Side-chain edits in a minibinder against an actinomycete protein

A binder for this site had to cover exposed hydrophobic side chains while accommodating the arginines and acidic residues among them. The largely helical surface belonged to a predicted transcriptional regulator from Actinomycetes, and the binder was a two-helix design of 63 residues. All structures and outcomes were computed, with no binding measurements behind them.

Target sequence: MTSTSVNQPADILNSSCPSRTVLRHLTDRWTPMIVTVLATGEQVRFKTLKEKVQGISPKVLTETLRSMQRDGLLRREVTASIPPRVDYQLTDLGMSIVEPLSTLRCWAETHVDEVIAHREAYDRGVN

Starting binder: SSNSSPEERREIILELMMALVGAILQKLREPIKERLGLTDEEADKKIEELKEDFEKAFRIALN

In silico complex, binder last:
Amino acid sequence: MTSTSVNQPADILNSSCPSRTVLRHLTDRWTPMIVTVLATGEQVRFKTLKEKVQGISPKVLTETLRSMQRDGLLRREVTASIPPRVDYQLTDLGMSIVEPLSTLRCWAETHVDEVIAHREAYDRGVN
Amino acid sequence: SSNSSPEERREIILELMMALVGAILQKLREPIKERLGLTDEEADKKIEELKEDFEKAFRIALN
Repeated sequence: MTSTSVNQPADILNSSCPSRTVLRHLTDRWTPMIVTVLATGEQVRFKTLKEKVQGISPKVLTETLRSMQRDGLLRREVTASIPPRVDYQLTDLGMSIVEPLSTLRCWAETHVDEVIAHREAYDRGVN
Repeated sequence: SSNSSPEERREIILELMMALVGAILQKLREPIKERLGLTDEEADKKIEELKEDFEKAFRIALN
């Protein structure tokens, strides 16, 4: 089977297009929060994800993680122990969602002191 | 003397991140509208819902 996603301009927006797949998950209610918790790239326990993604039920978390795993955004690893240890980690595709978010945070952190300084000058009566 | 608290600093960082996300989501409005089959009104509502979802995610990241 041959797949060529560039034969038609409209094919860029089809389900095989990476930006369409990423957009689908970023418009899901829980995926942005889960990606944020996993953004370090480290393995994270199911229990930790549930604690950090406030308001999610265990059932919904399990279903959302399974959907993300099916689409290749994260991997699930089970360590044979008693009880079994289950960890989640973003794949390279999942990390591609993180990079724009990291850039936004970096920009904000770089400029926060400038904003603070301007607010303080304003409050001292420079207004 | 500064009247900035750690909480105020975090809120300013959040405000800056949300300003950029809002601009990005507006640029993505038409692709989102078409992908999800929304009316203009539904697309505007969806954009506001996405802003809320991103704000929750950013608060996790900043805390």

Each candidate was made from and compared with the reference, the best design so far, initially the starting binder. Edited positions always belong to the binder.

The first candidate carried I13->F and A61->M. I13 had rested against target E109 and V112, and the A61 backbone had hydrogen-bonded to target R105. The prediction classed the pair as strongly affinity-reducing. No reliable complex emerged, so contacts could not explain the loss or assign it to either edit.

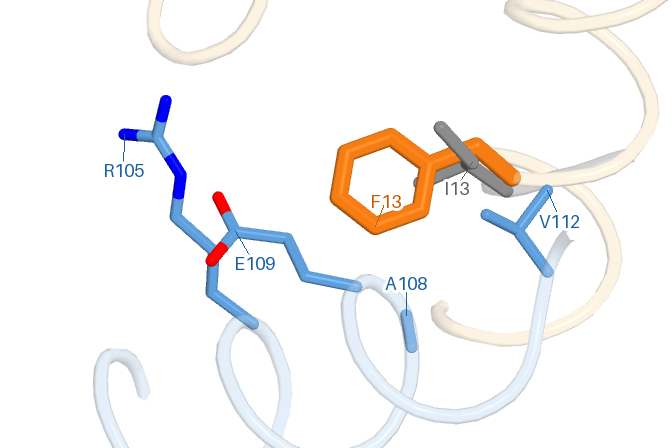
I13->F near target R105, A108, E109 and V112, with the old side chain gray, the new one orange and target residues blue. Throughout, dashed lines are the polar contacts of just the one model drawn; the description keeps to bonds found in a majority of the models.

R9->L and A57->H replaced an arginine that touched target V112 and paired with D113, and an alanine against target P32 and M33. This candidate was predicted to be a far weaker binder than the reference. Its placement was uncertain; histidine may have crowded the alanine's site, but that edit was not tested alone.

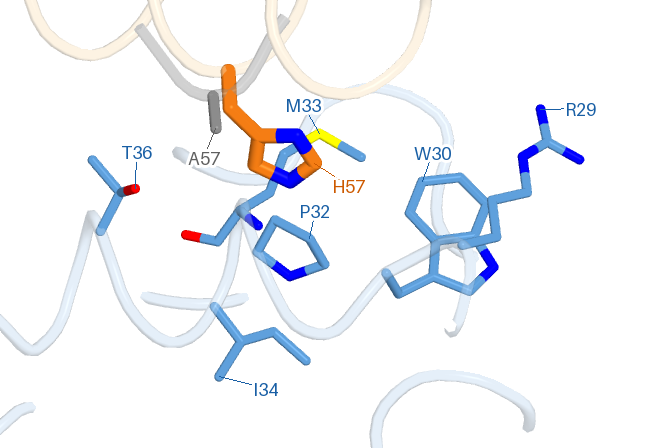
A57->H laid onto the reference pose, with target R29, W30, P32, M33, I34 and T36.

I12->T and R35->Y came next. I12 had contacted target V112, V115 and I116, while R35 lay against target L23, close to R20 and R24. With both edits, the binder was expected to outbind the reference by a wide margin, and it became the new reference. T12 kept target V112 and I116 and hydrogen-bonded to R119, Y35 lay along target R20, L23 and R24, and binder F54 reached target L26. Relief of repulsion between arginines and the added hydrogen bond plausibly both helped.

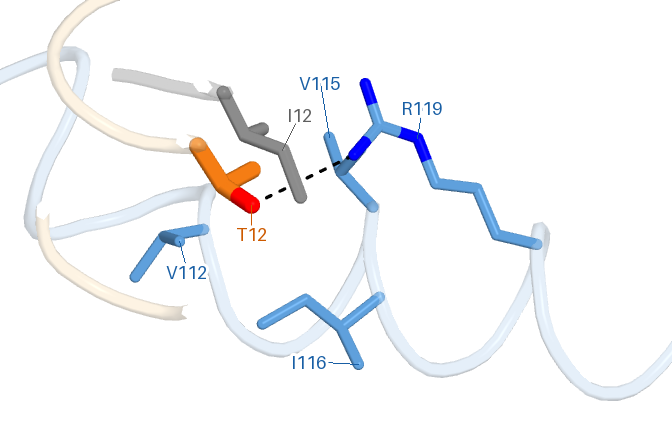
I12->T with target V112, V115, I116 and R119.

I13->M and L62->Y altered the isoleucine against target A108, E109 and V112 and the leucine against target R105. The edits made for a worse predicted binder. Both new side chains kept those partners, but the backbone hydrogen bond from binder A61 to target R105 disappeared, perhaps outweighing packing gained elsewhere.

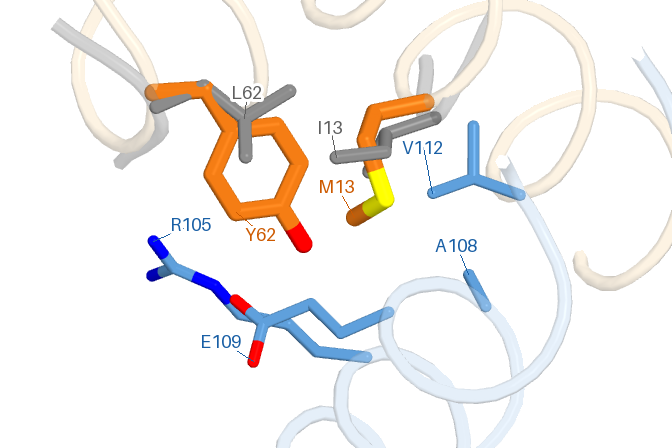
I13->M and L62->Y with target R105, A108, E109 and V112.

L16->I and L20->E changed successive turns of the first helix. L16 had touched target W107, A108, V112 and V115, and L20 target L104 and W107. The computed classification was affinity-neutral, and the reference stayed. I16 lost target V112 and E20 lost target W107. New contacts, including binder M17 with target L104 and a hydrogen bond from binder S4 to target D113, may have compensated.

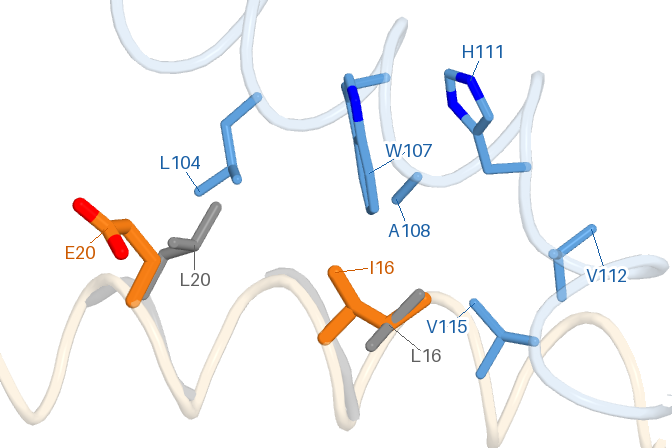
L16->I and L20->E with target L104, W107, A108, H111, V112 and V115.

L20->E was then paired with Y35->F, replacing the leucine against target L104 and W107 and the tyrosine along target R20, L23 and R24. The candidate was modelled as roughly equivalent to the reference and was not kept. E20 again held only target L104, whereas F35 retained all the tyrosine's partners, suggesting that the ring mattered more than its hydroxyl.

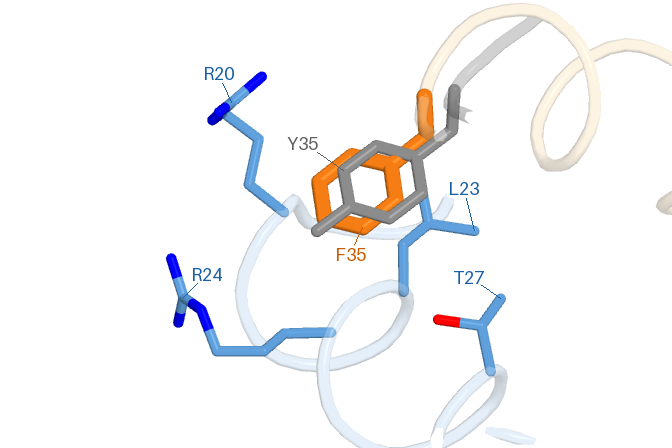
Y35->F with target R20, L23, R24 and T27.

S2->H and E15->Q changed a loop serine with no stable target contact and a glutamate salt-bridged to target R119. With these edits, the binder was expected to track the reference closely, and neither was retained. H2 grazed target E120, and Q15 hydrogen-bonded to target R119. Binder E8 took over the salt bridge, which probably cushioned the loss of charge.

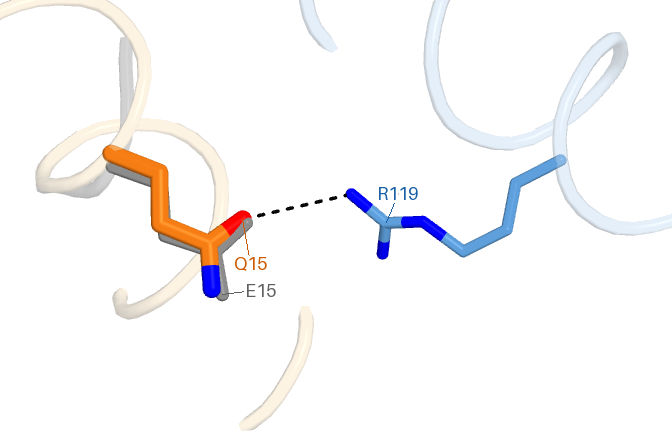
E15->Q beside target R119.

S1->R and L36->F affected the terminal serine, whose backbone hydrogen-bonded to target E120, and a leucine against target T27. In the prediction, they made for a worse binder. R1 found no lasting partner, F36 stayed on target T27, and binder F54 lost target L26. Either a looser terminus or packing disturbed by the larger ring could have been responsible.

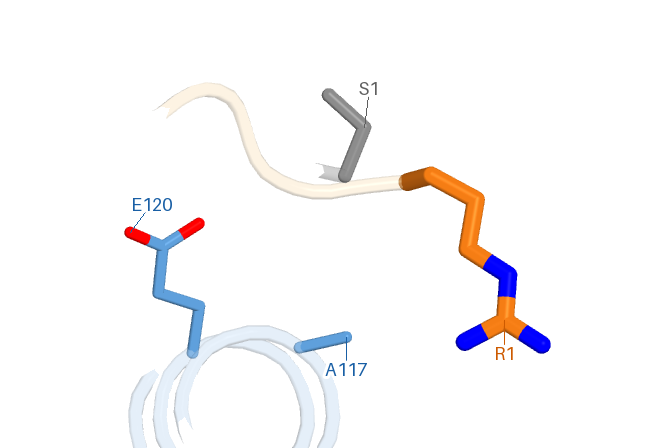
S1->R near target A117 and E120.

E15->Y and A57->G replaced the glutamate paired with target R119 and the alanine against target P32 and M33. The pair was classed as reducing predicted affinity. Y15 made no stable contact, although binder E8 again paired with target R119. G57 only brushed target M33 and T36, and binder I60 lost target T36. Glycine lacks alanine's methyl group and tends to destabilize helices, so it may have loosened this patch.

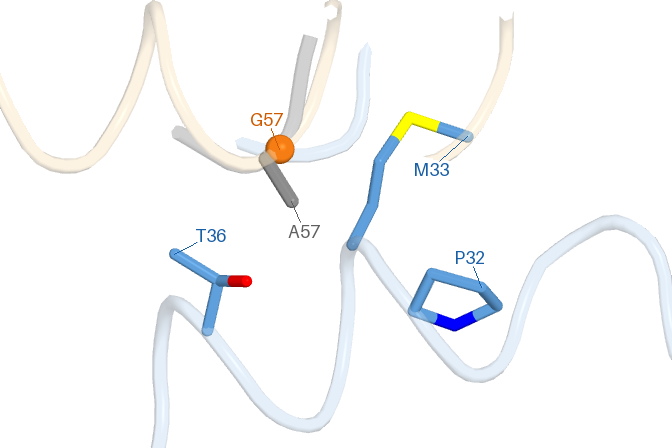
A57->G with target P32, M33 and T36.

S1->N and L50->Y changed the serine bonded through its backbone to target E120 and a second-helix leucine against target T27. Set against the reference, this was a weaker predicted binder. N1 scarcely reached target E120. Y50 contacted target T27 and hydrogen-bonded to its backbone, but binder K46 lost its own bond there, so the tyrosine apparently just displaced an existing interaction.

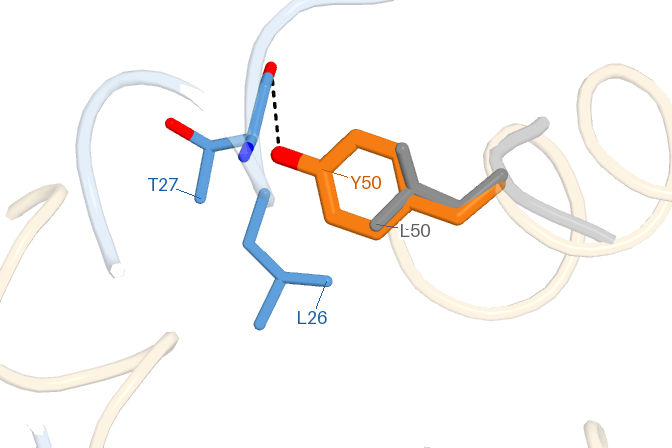
L50->Y beside target L26 and T27.

L20->V shortened the side chain against target L104 and W107, while A61->M lengthened a residue whose backbone bonded to target R105. With both included, the binder was expected to outbind the reference, and it took that role. V20 preserved the leucine's partners. M61 kept the backbone bond and added packing against target L101 and R105, while binder M17 reached target L104 and binder D53 formed a salt bridge with target R29. Extra hydrophobic burial was a likely contributor. The result also pointed to I13->F as the likelier liability in the first candidate.

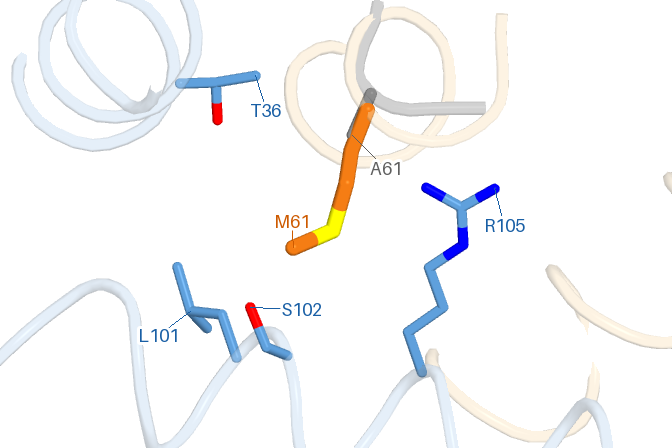
A61->M with target T36, L101, S102 and R105.

T12->D and Y35->Q followed. T12 had touched target V112 and I116 and bonded to R119, while Y35 in this reference lay on target L23 and R24. The edits made for a worse binder in the model. D12 retained only target I116, forming no salt bridge with R119 despite its charge, and Q35 retained only target L23. Both polar replacements probably covered the nonpolar surface less well.

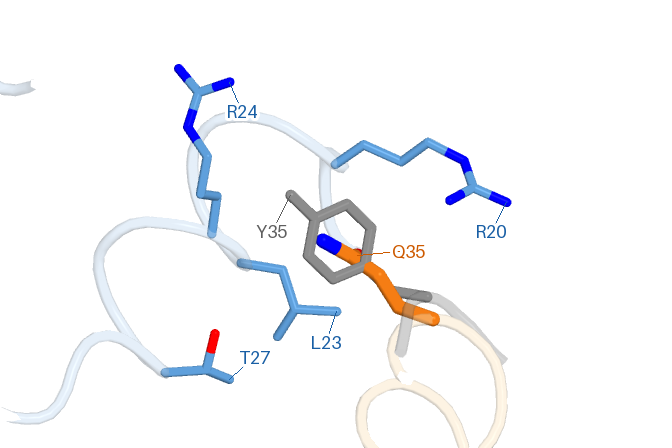
Y35->Q with target R20, L23, R24 and T27.

S4->V and F54->W changed a loop serine against target I116 and a second-helix phenylalanine against target L26 and P32. The predicted classification was affinity-enhancing, and this candidate became the reference. V4 stayed on target I116, while W54 kept target P32 and exchanged L26 for L101. A close approach between the negative charges of binder E8 and target E120 also vanished. A more hydrophobic loop contact, the indole's longer reach and reduced repulsion could each have contributed.

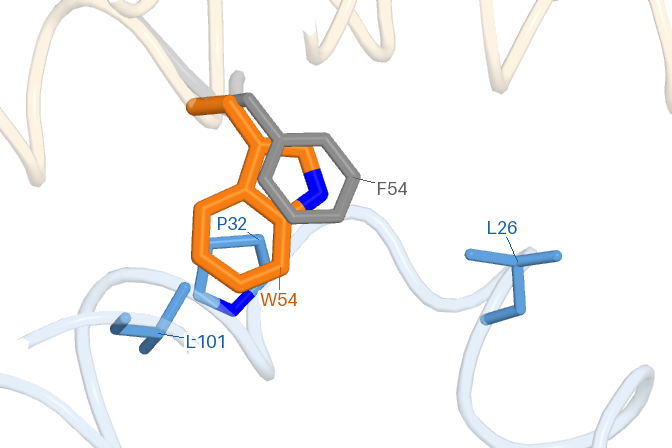
F54->W with target L26, P32 and L101.

L28->F and L50->Y replaced leucines that grazed target L26 and rested on target T27, respectively. The candidate was computed to be a far weaker binder than the reference. F28 reached target I12 and L13, and Y50 again displaced the bond from binder K46 to the target T27 backbone. Despite gains at target M33, binder Y35 lost target L23 and binder L36 lost target T27. The added rings may have wedged this region apart.

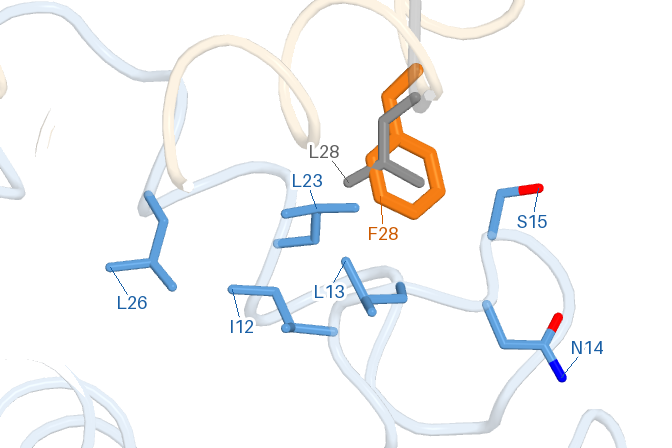
L28->F with target I12, L13, N14, S15, L23 and L26.

R9->F and I60->W replaced the arginine that touched target V112 and paired with D113, and an isoleucine against target M33 and T36. With these edits, predicted binding stayed close to that of the reference, which was retained. F9 lay against target V112, D113 and I116, and W60 additionally reached target V37 and K52. The broader packing was perhaps offset by loss of the salt bridge and of the contact between binder M61 and target L101.

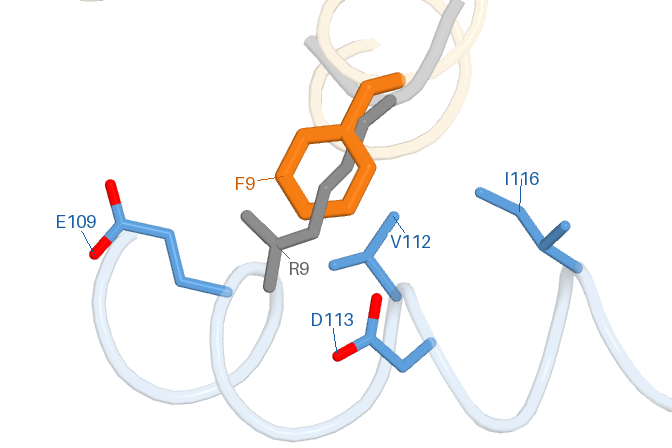
R9->F with target E109, V112, D113 and I116.

T12->M and L16->V changed the threonine engaging target V112, I116 and R119 and the leucine against target W107, A108, V112 and V115. They made for a worse predicted binder. M12 touched the same residues without the hydrogen bond, V16 fell short of target V112, and binder V20 lost target W107. The missing bond and thinner packing were both plausible causes.

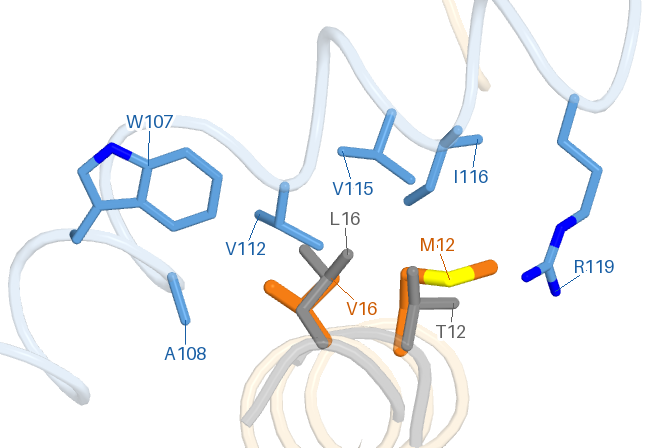
L16->V and T12->M with target W107, A108, V112, V115, I116 and R119.

The best design overall carried S4->V, I12->T, L20->V, R35->Y, F54->W and A61->M. It was predicted to bind far better than the starting binder, with a confidently modelled interface.

Final binder: SSNVSPEERRETILELMMAVVGAILQKLREPIKEYLGLTDEEADKKIEELKEDWEKAFRIMLN

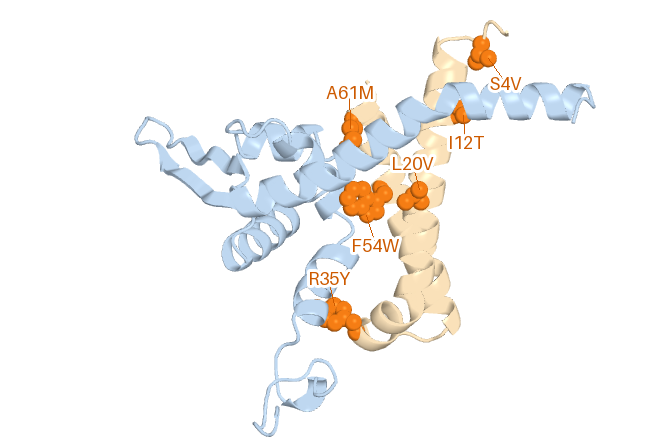
The final complex, with the target pale blue, the binder pale orange and side chains that differ from the start as orange spheres.

Because edits came in pairs, preferences at single positions remained inferences. The predictions favored an aliphatic face of binder I13, L16, M17 and V20 along target L104 to V115, with binder V4 against target I116. On the second helix they favored large hydrophobic residues, binder W54, F58 and M61, around target L101, and a small alanine at binder position 57 against target P32.

At the charged margins, the predictions favored a small, neutral hydrogen-bonding residue at binder position 12 and an aromatic ring at 35, rather than a positive charge beside target R20 and R24. The salt bridges from binder R9 and E15 appeared replaceable when other contacts compensated. Less favored designs carried bulkier or longer residues at binder position 13, aromatic rings at 28, 36, 50 or 62, or glycine or histidine at 57, and several had lost a backbone hydrogen bond involving target T27 or R105.